The surface covered by this binder was a stretch of loops and short helical pieces near the C-terminus of a LUD domain-containing protein from Bacillota.

Here was the target: MDINTKAIIGKRIDKTMKNLEKNNMQVHYVETKAQIPEKVCELLKDGDTVGVGGAMTLFESGVIDLLRSGRYKFLDRYEEGLTGEQINRIFIDSFSADAYISSANAITENGELYNVDGNSNRVAAICFGPKSVIIIAGYNKLVKDLNEAIIRVKTIAAPANATRLSCQTYCKEKGECMSFNSHPGEMESGCSGPARICCNYVVSAYQRHKDRIKVILVGEELGY

And here was the starting design, a helical minibinder of 93 residues: SRQERIDEALHAAVNFVDYLSWFYKQNEEDEEDEEYLEIAKELYDALYEKDVEKILELLEELEERFEEEEDDSEDFERLKEELEEALEEIRSL

The predicted pose of the binder on its target:
């Protein structure tokens, strides 16, 4: 990355970290994705029950491999051979986990997490249940404000996720939400059908439980 | 405004095309199902370009084809309802 660009990104990361702390979230920074597993270990205890929300960030960072290492009681929704009922049980059990690890669809410079889910087990667990929540996000997830978070989801995160899930939707086919053109900036406007994956919209702002949400910002791009 | 009316009609048509694509993706076991998926791709292109005349042409083609279908499933009836709603919105422009 160009050194001048890196300097500006660093200023935005610093601003975001300060505002996340003002919202009672604990904040950490690591320069590279290779540093993420060690940081996660520092935030967990051996024997913790750990659930995860769906995020490519967790695979790209080596966190899934760490959780499979045997140090933790990993509620592994990605294990081969699980039935839909077994996966749903894991989602339910995750609400009682000691820690829940995921990413965010966007993080605003005002210190807010923005998440949009279909099945919504991930956003629900971030909001309530797990004693500790660890959010891992590359700098590509940083946006100026909620309006930019909405745009990021409609033009990047949701179309990419629809592609990964092979959803039969306009956004998978054309690379953006249809509502982005017809209702720009409207959070909840979107498609209506069985393949819709944008069903619940959550902004995590000021937290009443100090340090329950822990954010690891990463100086590299991760996920979508 | 007229532009807002157009954009809402196009949005309604997207809802139909999403349902069409979903329905025939589940049943893509024969050549006819693949033809419907190809029409869905053409519709997505026309919607992206905001080509109202092409959208109407394709929707009316589907209306004719659906009259010849012998599927009485609840999902197919819902698909026909979505088509009728999309046609009503587009024709009102």
């Amino acid at each position: 990355m160009d050194i001048n660009t890196k300097a500006i990104i660093g200023k935005r990361i610093d601003k975001t970290m300060k505002n996340l702390e003002k919202n009672n979230m604990q904040v950490h920074y690591v320069e590279t994705k290779a540093q993420i597993p060690e940081k996660v270990c520092e935030l967990l205890k051996d024997g913790d029950t750990v659930g995860v929300g769906g995020a490519m960030t967790l695979f790209e960072s080596g966190v899934i491999d760490l959780l499979r290492s045997g140090r933790y009681k990993f509620l592994d929704r990605y294990e081969e051979g699980l039935t839909g009922e077994q996966i749903n049980r894991i989602f339910i059990d995750s609400f009682s986990a000691d820690a829940y690890i995921s990413s965010a669809n966007a993080i605003t410079e005002n210190g807010e997490l923005y998440n949009v889910d279909g099945n919504s087990n991930r956003v629900a667990a971030i909001c309530f249940g797990p004693k500790s929540v660890i959010i891992i996000a590359g700098y590509n997830k940083l946006v100026k404000d909620l309006n930019e978070a909405i745009i990021r989801v409609k033009t990047i995160a949701a179309p990419a996720n629809a592609t990964r899930l092979s959803c039969q939707t306009y956004c998978k086919e054309k690379g953006e939400c249809m509502s982005f053109n017809s209702h720009p900036g409207e959070m909840e406007s979107g498609c209506s059908g069985p393949a819709r994956i944008c069903c619940n919209y959550v902004v995590s702002a000021y937290q009443r439980h100090k340090d329950r949400i822990k954010v690891i910002l990463v100086g590299e791009e991760l996920g979508y | 405004s007229r532009q807002e009316r157009i954009d809402e009609a196009l949005h309604a048509a997207v809802n139909f095309v999403d349902y069409l694509s979903w329905f025939y993706k589940q049943n893509e076991e024969d050549e006819e199902d693949e033809e419907y998926l190809e029409i869905a791709k053409e519709l997505y292109d026309a919607l992206y370009e905001k080509d109202v005349e092409k959208i109407l042409e394709l929707l009316e083609e589907l209306e004719e084809r659906f009259e010849e279908e012998e599927d009485d499933s609840e999902d197919f009836e819902r698909l026909k309802e979505e088509l009728e709603e999309a046609l009503e919105e587009i024709r009102s422009l």

All structures and binding outcomes here were computed, not measured. Each variant was made from the best design so far, the template, and compared with it; its changes were kept only if it did better. Changed positions always belonged to the binder, and the residues they touched to the target.

The first variant changed D to A at position 7, which lay against S182, and Y to F at position 44, which rested on T169, Y170 and E173. The predicted effect on binding was unfavorable. Those contacts survived, and F44 even added Q168, so the contacts did not explain the loss.

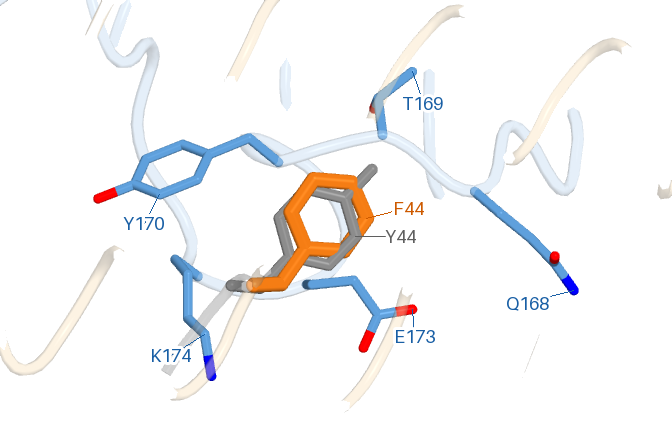
Y to F at position 44 near target Q168, T169, Y170 and E173, with the old side chain gray, the new orange and the target blue. Dashes in these pictures mark polar contacts in a single prediction; the discussion ignores those that don't recur across predictions.

Next came E to G at position 8, which grazed H183, and Y to H at position 48, which leaned on K174. This seemed to hurt predicted binding. H48 kept K174 and hydrogen-bonded to Y170, but the binder's H11 lost S179. Glycine may have loosened the first helix.

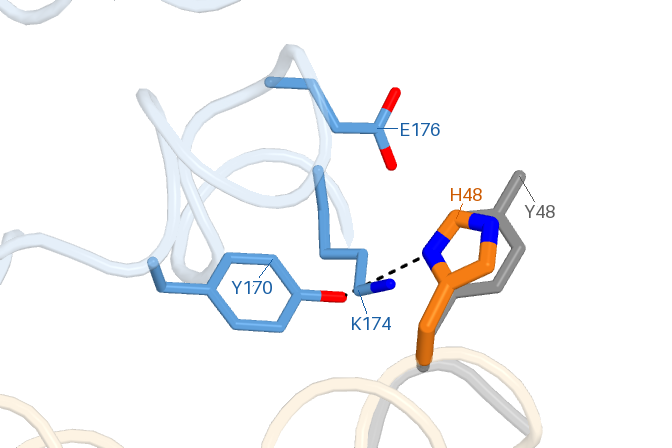
Y to H at position 48, with target Y170 and K174.

D to E at position 7, beside S182, was paired with L to E at position 10, which sat on M178. The interface was predicted to bind far worse. The binder could not be placed reliably, perhaps because a carboxylate suited the greasy methionine poorly.

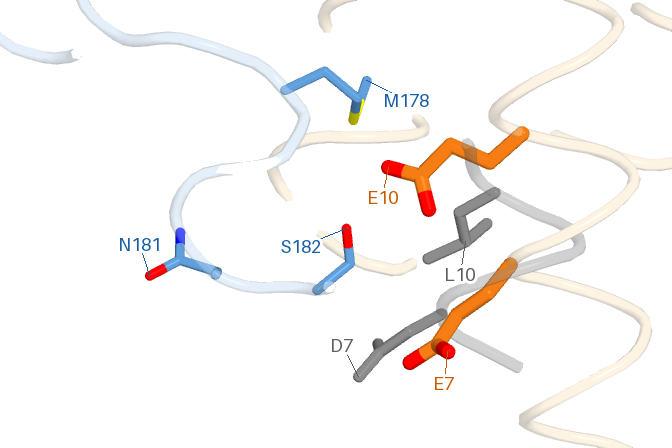
D to E at position 7 and L to E at position 10, with target M178 and S182.

Another variant changed W to Y at position 22, against P194, and Y to Q at position 48, against K174. The outcome was a large loss of computed binding. No dependable arrangement emerged; shrinking one ring and removing another plausibly cost too much packing.

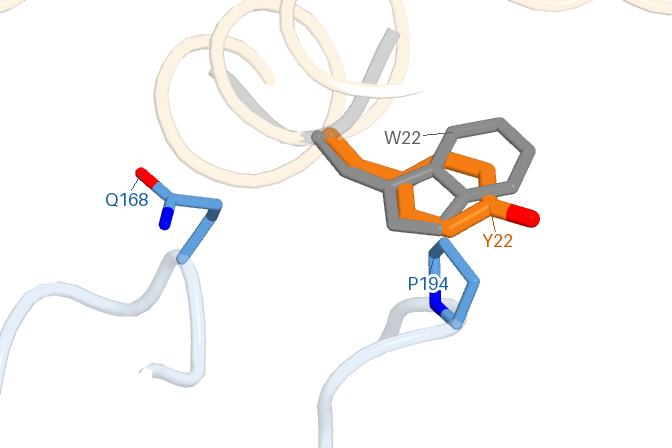
W to Y at position 22, overlaid on the template's pose, with target Q168 and P194.

H to W at position 11 came with S to F at position 21. The histidine had touched S179 and hydrogen-bonded to S182 and the G190 backbone, while the serine bonded to Q168. The predicted effect was strongly unfavorable. The complex became uncertain, possibly because bulky rings crowded these polar sites.

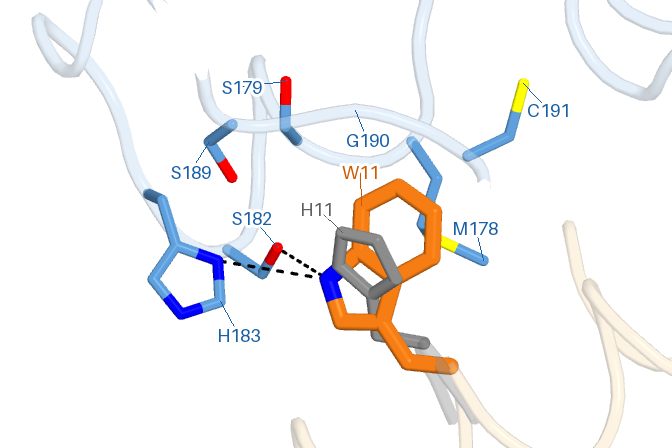
H to W at position 11, with target S179, S182 and G190.

That histidine was then changed differently, H to R at position 11, alongside Y to W at position 19, which lay on P194. The pair seemed to help predicted binding, and became part of the template. R11 kept the G190 bond and traded S179 and S182 for M178, while W19 stayed on P194. Either arginine's long stem or tryptophan's broader ring could have improved the packing.

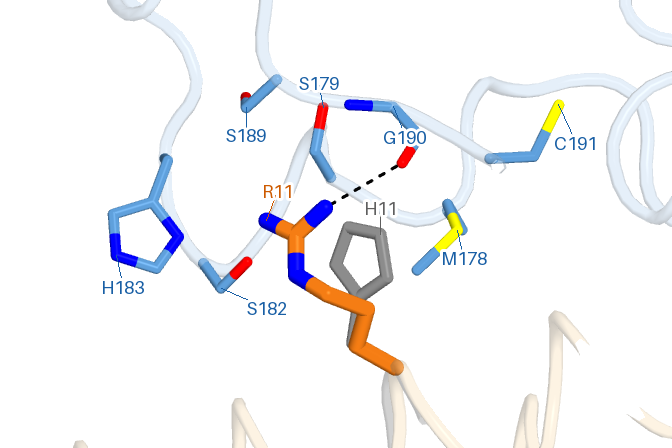
H to R at position 11, with target M178, S182 and G190.

On the second helix came L to M at position 47, which brushed Y170, and Y to A at position 48, on K174. The modelled interface bound worse. Both kept their partners, but alanine presumably covered less of the lysine than a ring had.

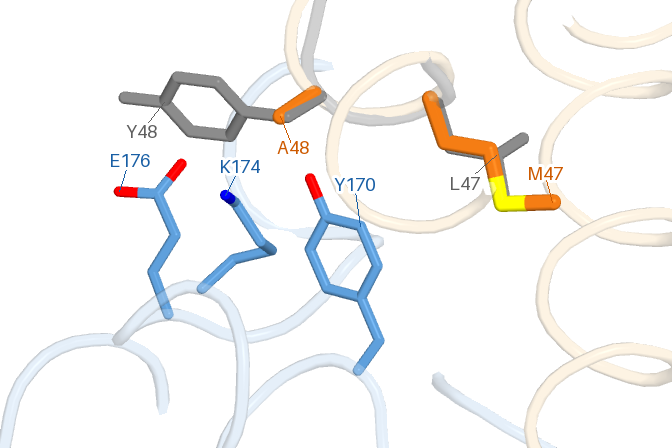
Y to A at position 48 and L to M at position 47, with target Y170 and K174.

L to K at position 10 and E to H at position 29, in a loop, altered residues with no steady target contact in this template. The outcome was a large loss of predicted binding. No reliable placement was found, and the contacts offered no explanation.

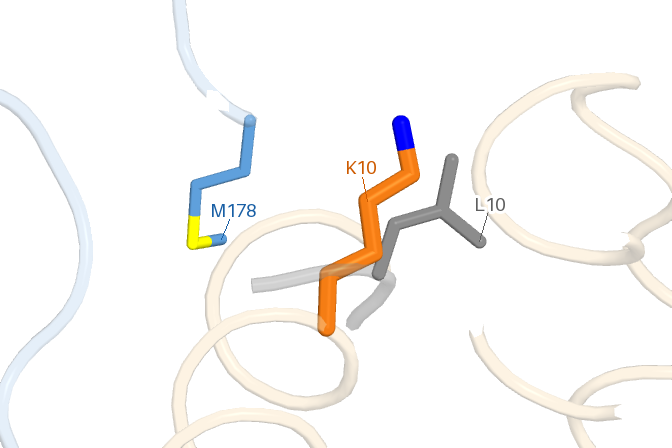
L to K at position 10, with target M178.

The next variant combined V to I at position 14, S to D at position 21, W to L at position 22 and K to Y at position 25. V14 had nestled against Y170 and M178, W22 against P194, and the other two against Q168. The computed effect was strongly unfavorable. With no trustworthy complex to inspect, no single change could be blamed.

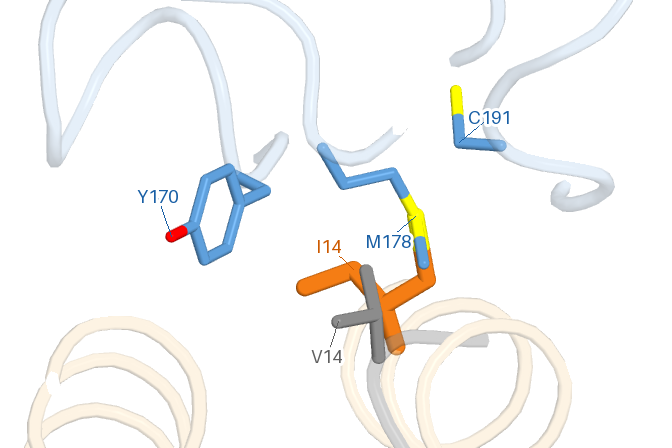
V to I at position 14, with target Y170, M178 and C191.

Then came D to S at position 7, which touched S182 and H183, and R to Y at position 11, which held M178 and G190. This appeared to hurt modelled binding. Y11 kept both partners and added S179 and H183, whereas S7 scarcely reached S182. Lost packing at position 7 may have outweighed those additions.

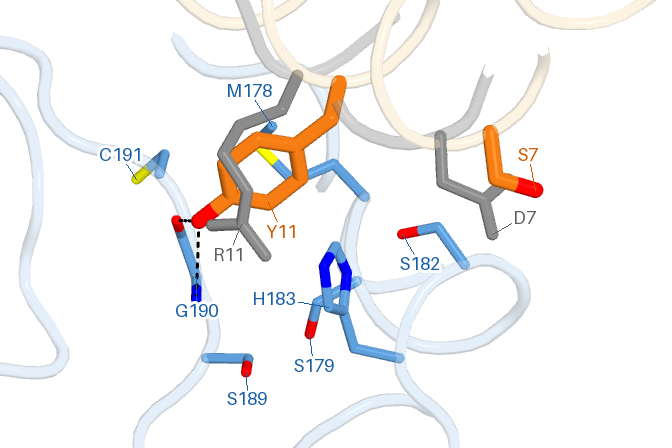
R to Y at position 11 and D to S at position 7, with target M178, S182, H183 and G190.

R to Q at position 11, on M178 and G190, accompanied N to Y at position 15, which hydrogen-bonded to the S192 backbone. The interface was predicted to bind far worse. The binder shifted, Q11 kept only G190, and Y15 lay on C191 and S192 without the hydrogen bond. Losing that bond and the methionine packing probably loosened the fit.

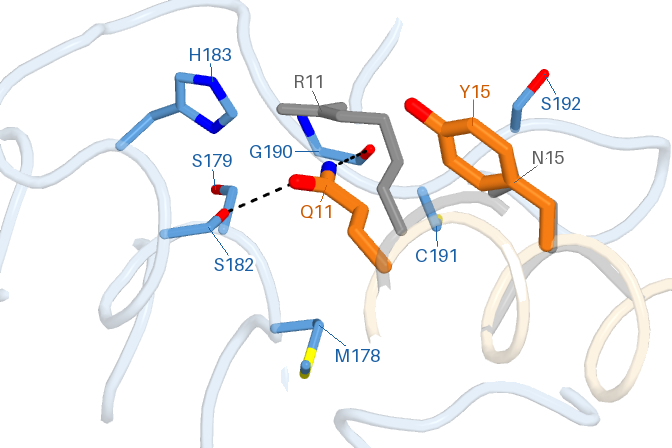
R to Q at position 11 and N to Y at position 15, with target M178, G190 and S192.

N to R at position 15, again at S192, was tried with K to L at position 41, which skimmed E173. The outcome was a large loss of computed binding. L41 settled on E173, and the binder's R11 gained a salt bridge to E186. But the S192 backbone bond vanished and the binder's D18 left T169, losses that apparently mattered more.

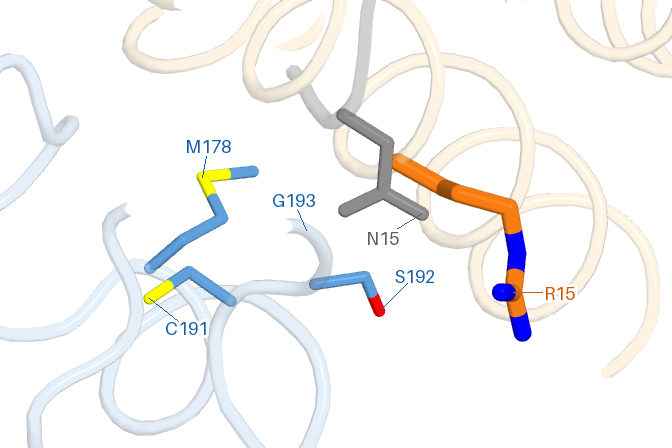
N to R at position 15, with target C191, S192 and G193.

A broader variant changed D to G at position 18, W to F at position 19, Y to A at position 44 and L to F at position 47. D18 had bonded to the Y170 backbone and touched T169, Y44 had covered both and E173, W19 had met P194, and L47 had grazed Y170. The predicted effect was strongly unfavorable. The binder found no clear position, probably because much of its hold around Y170 was stripped away.

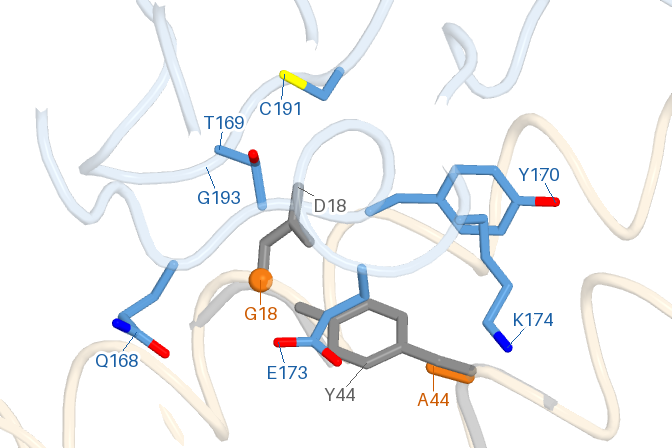
Y to A at position 44 and D to G at position 18, overlaid on the template's pose, with target T169, Y170 and E173.

Next were D to A at position 7, by S182 and H183; N to D at position 15, bonded to S192; S to K at position 21, bonded to Q168; and Y to F at position 48, on K174. These seemed to hurt predicted binding badly. The placement was unresolved. One possible cause was that aspartate, unlike asparagine, could not donate a side-chain hydrogen bond.

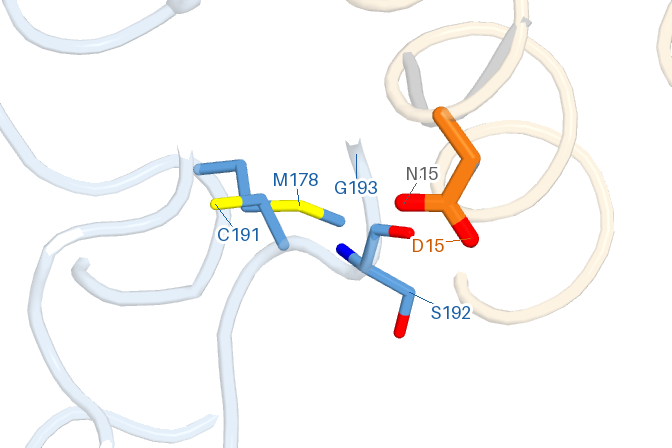
N to D at position 15, overlaid on the template's pose, with target C191 and S192.

D to Y at position 7, by S182 and H183, came with L to I at position 47, just within reach of Y170. The modelled interface bound better, and this became the template. Y7 spread across M178, S179 and H183 and bonded to the G190 backbone, I47 pressed against Y170, and the binder's E4 bonded to H183. Closer packing at either site could have been responsible.

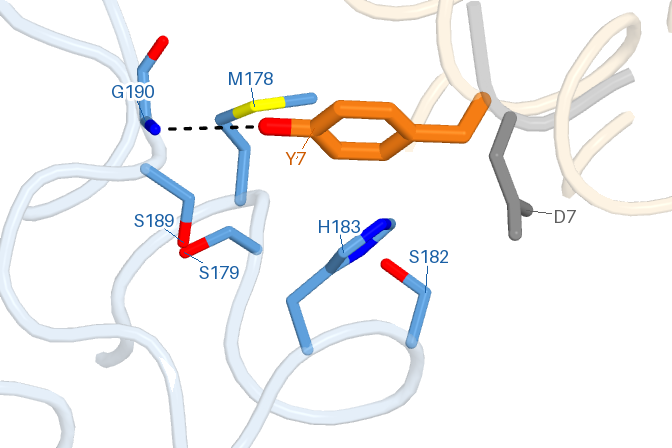
D to Y at position 7, with target M178, S179, H183 and G190.

L to K at position 10, now grazing M178, returned with V to A at position 17, L to A at position 20 and F to L at position 66, none of those three steadily touching the target. The outcome was a gain in predicted binding, and all four entered the template. K10 lay along M178 and bonded to its backbone. Given its earlier showing, lysine's value seemed to depend on the surrounding changes.

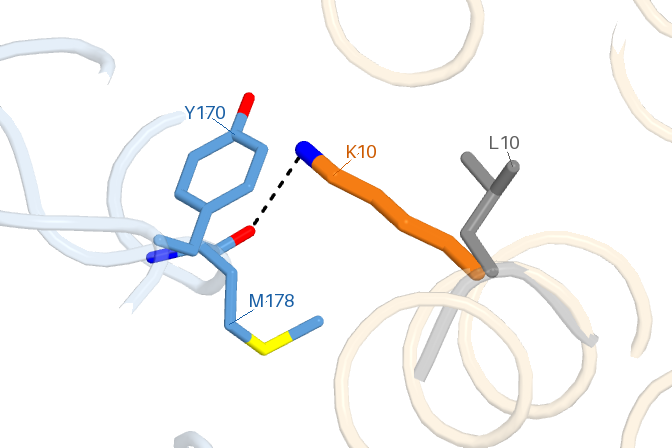
L to K at position 10, with target Y170 and M178.

D to E at position 18, which held T169 and the Y170 backbone, joined W to F at position 22, on Q168 and P194. The computed effect was unfavorable. E18 bonded to the G193 backbone instead, and F22 lost Q168. The longer acid and smaller ring probably fitted less well.

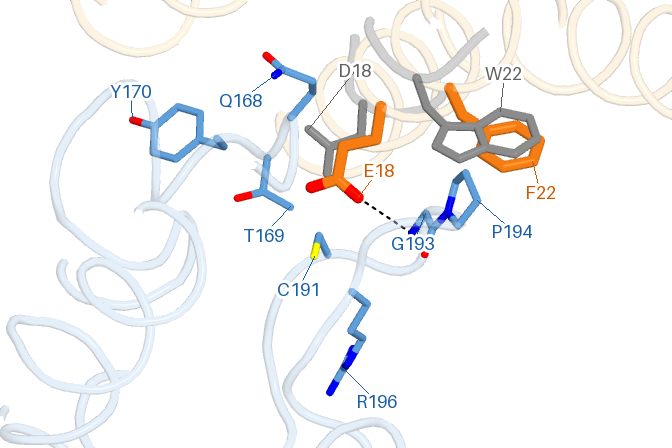
D to E at position 18 and W to F at position 22, with target Q168, Y170, G193 and P194.

Another set comprised R to M at position 11, which held M178, G190 and S192; N to S at position 15, on the S192 backbone; D to N at position 18, on T169 and Y170; and K to R at position 25, on Q168. This seemed to hurt predicted binding greatly. N18 and R25 kept their contacts, but M11 retained only M178, S15 bonded to S192 without holding its backbone, and the binder's Y7 lost G190. The missing backbone bonds were the likely cost.

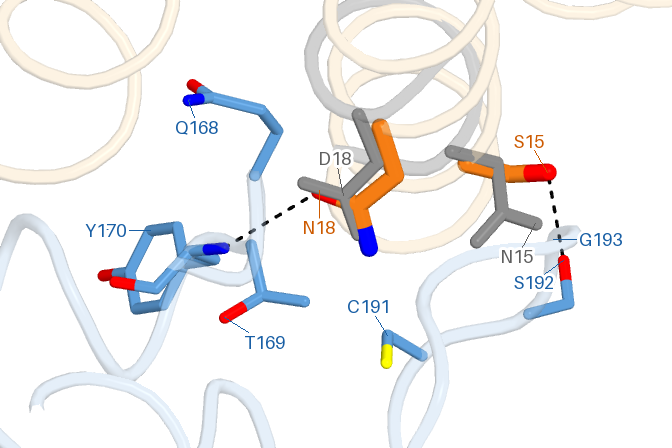
D to N at position 18 and N to S at position 15, with target T169, Y170 and S192.

The best design therefore carried Y7, K10, R11, A17, W19, A20, I47 and L66, and was predicted to bind far better than the start, with a confidently modelled interface.

Its sequence was: SRQERIYEAKRAAVNFADWASWFYKQNEEDEEDEEYLEIAKELYDAIYEKDVEKILELLEELEERLEEEEDDSEDFERLKEELEEALEEIRSL

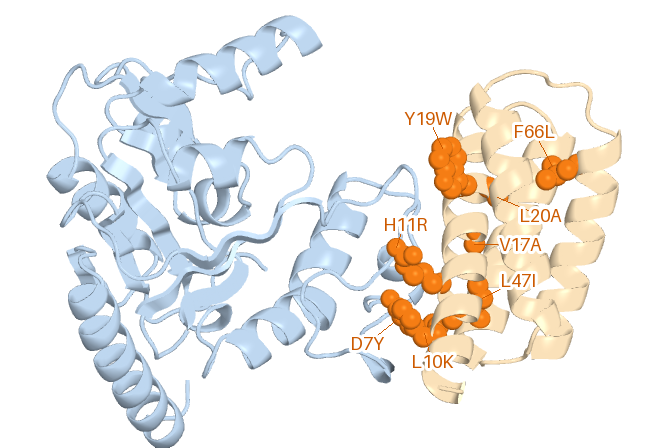
The final complex, with the target pale blue, the binder pale orange and side chains differing from the start as orange spheres.

So what did this target want? Changes always came in groups, so the preferences at single positions remained inferences. The predictions favored a first helix that hydrogen-bonded to exposed target backbone: lysine at 10 to M178, tyrosine at 7 and arginine at 11 to G190, asparagine at 15 to S192, and a short aspartate at 18 to Y170.

Around those bonds they favored close packing, with the binder's V14 and I47 on Y170, tryptophans at 19 and 22 on P194, and S21 and K25 by Q168. Tyrosines at 44 and 48 covered the target's Y170, E173 and K174, beside a salt bridge from the binder's D45 to K174.

The predictions disfavored variants that replaced N15 or D18, shrank the rings at 22, 44 or 48, enlarged S21, or put an acid at 10. Extra contacts did not rescue variants that gave up the original backbone bonds.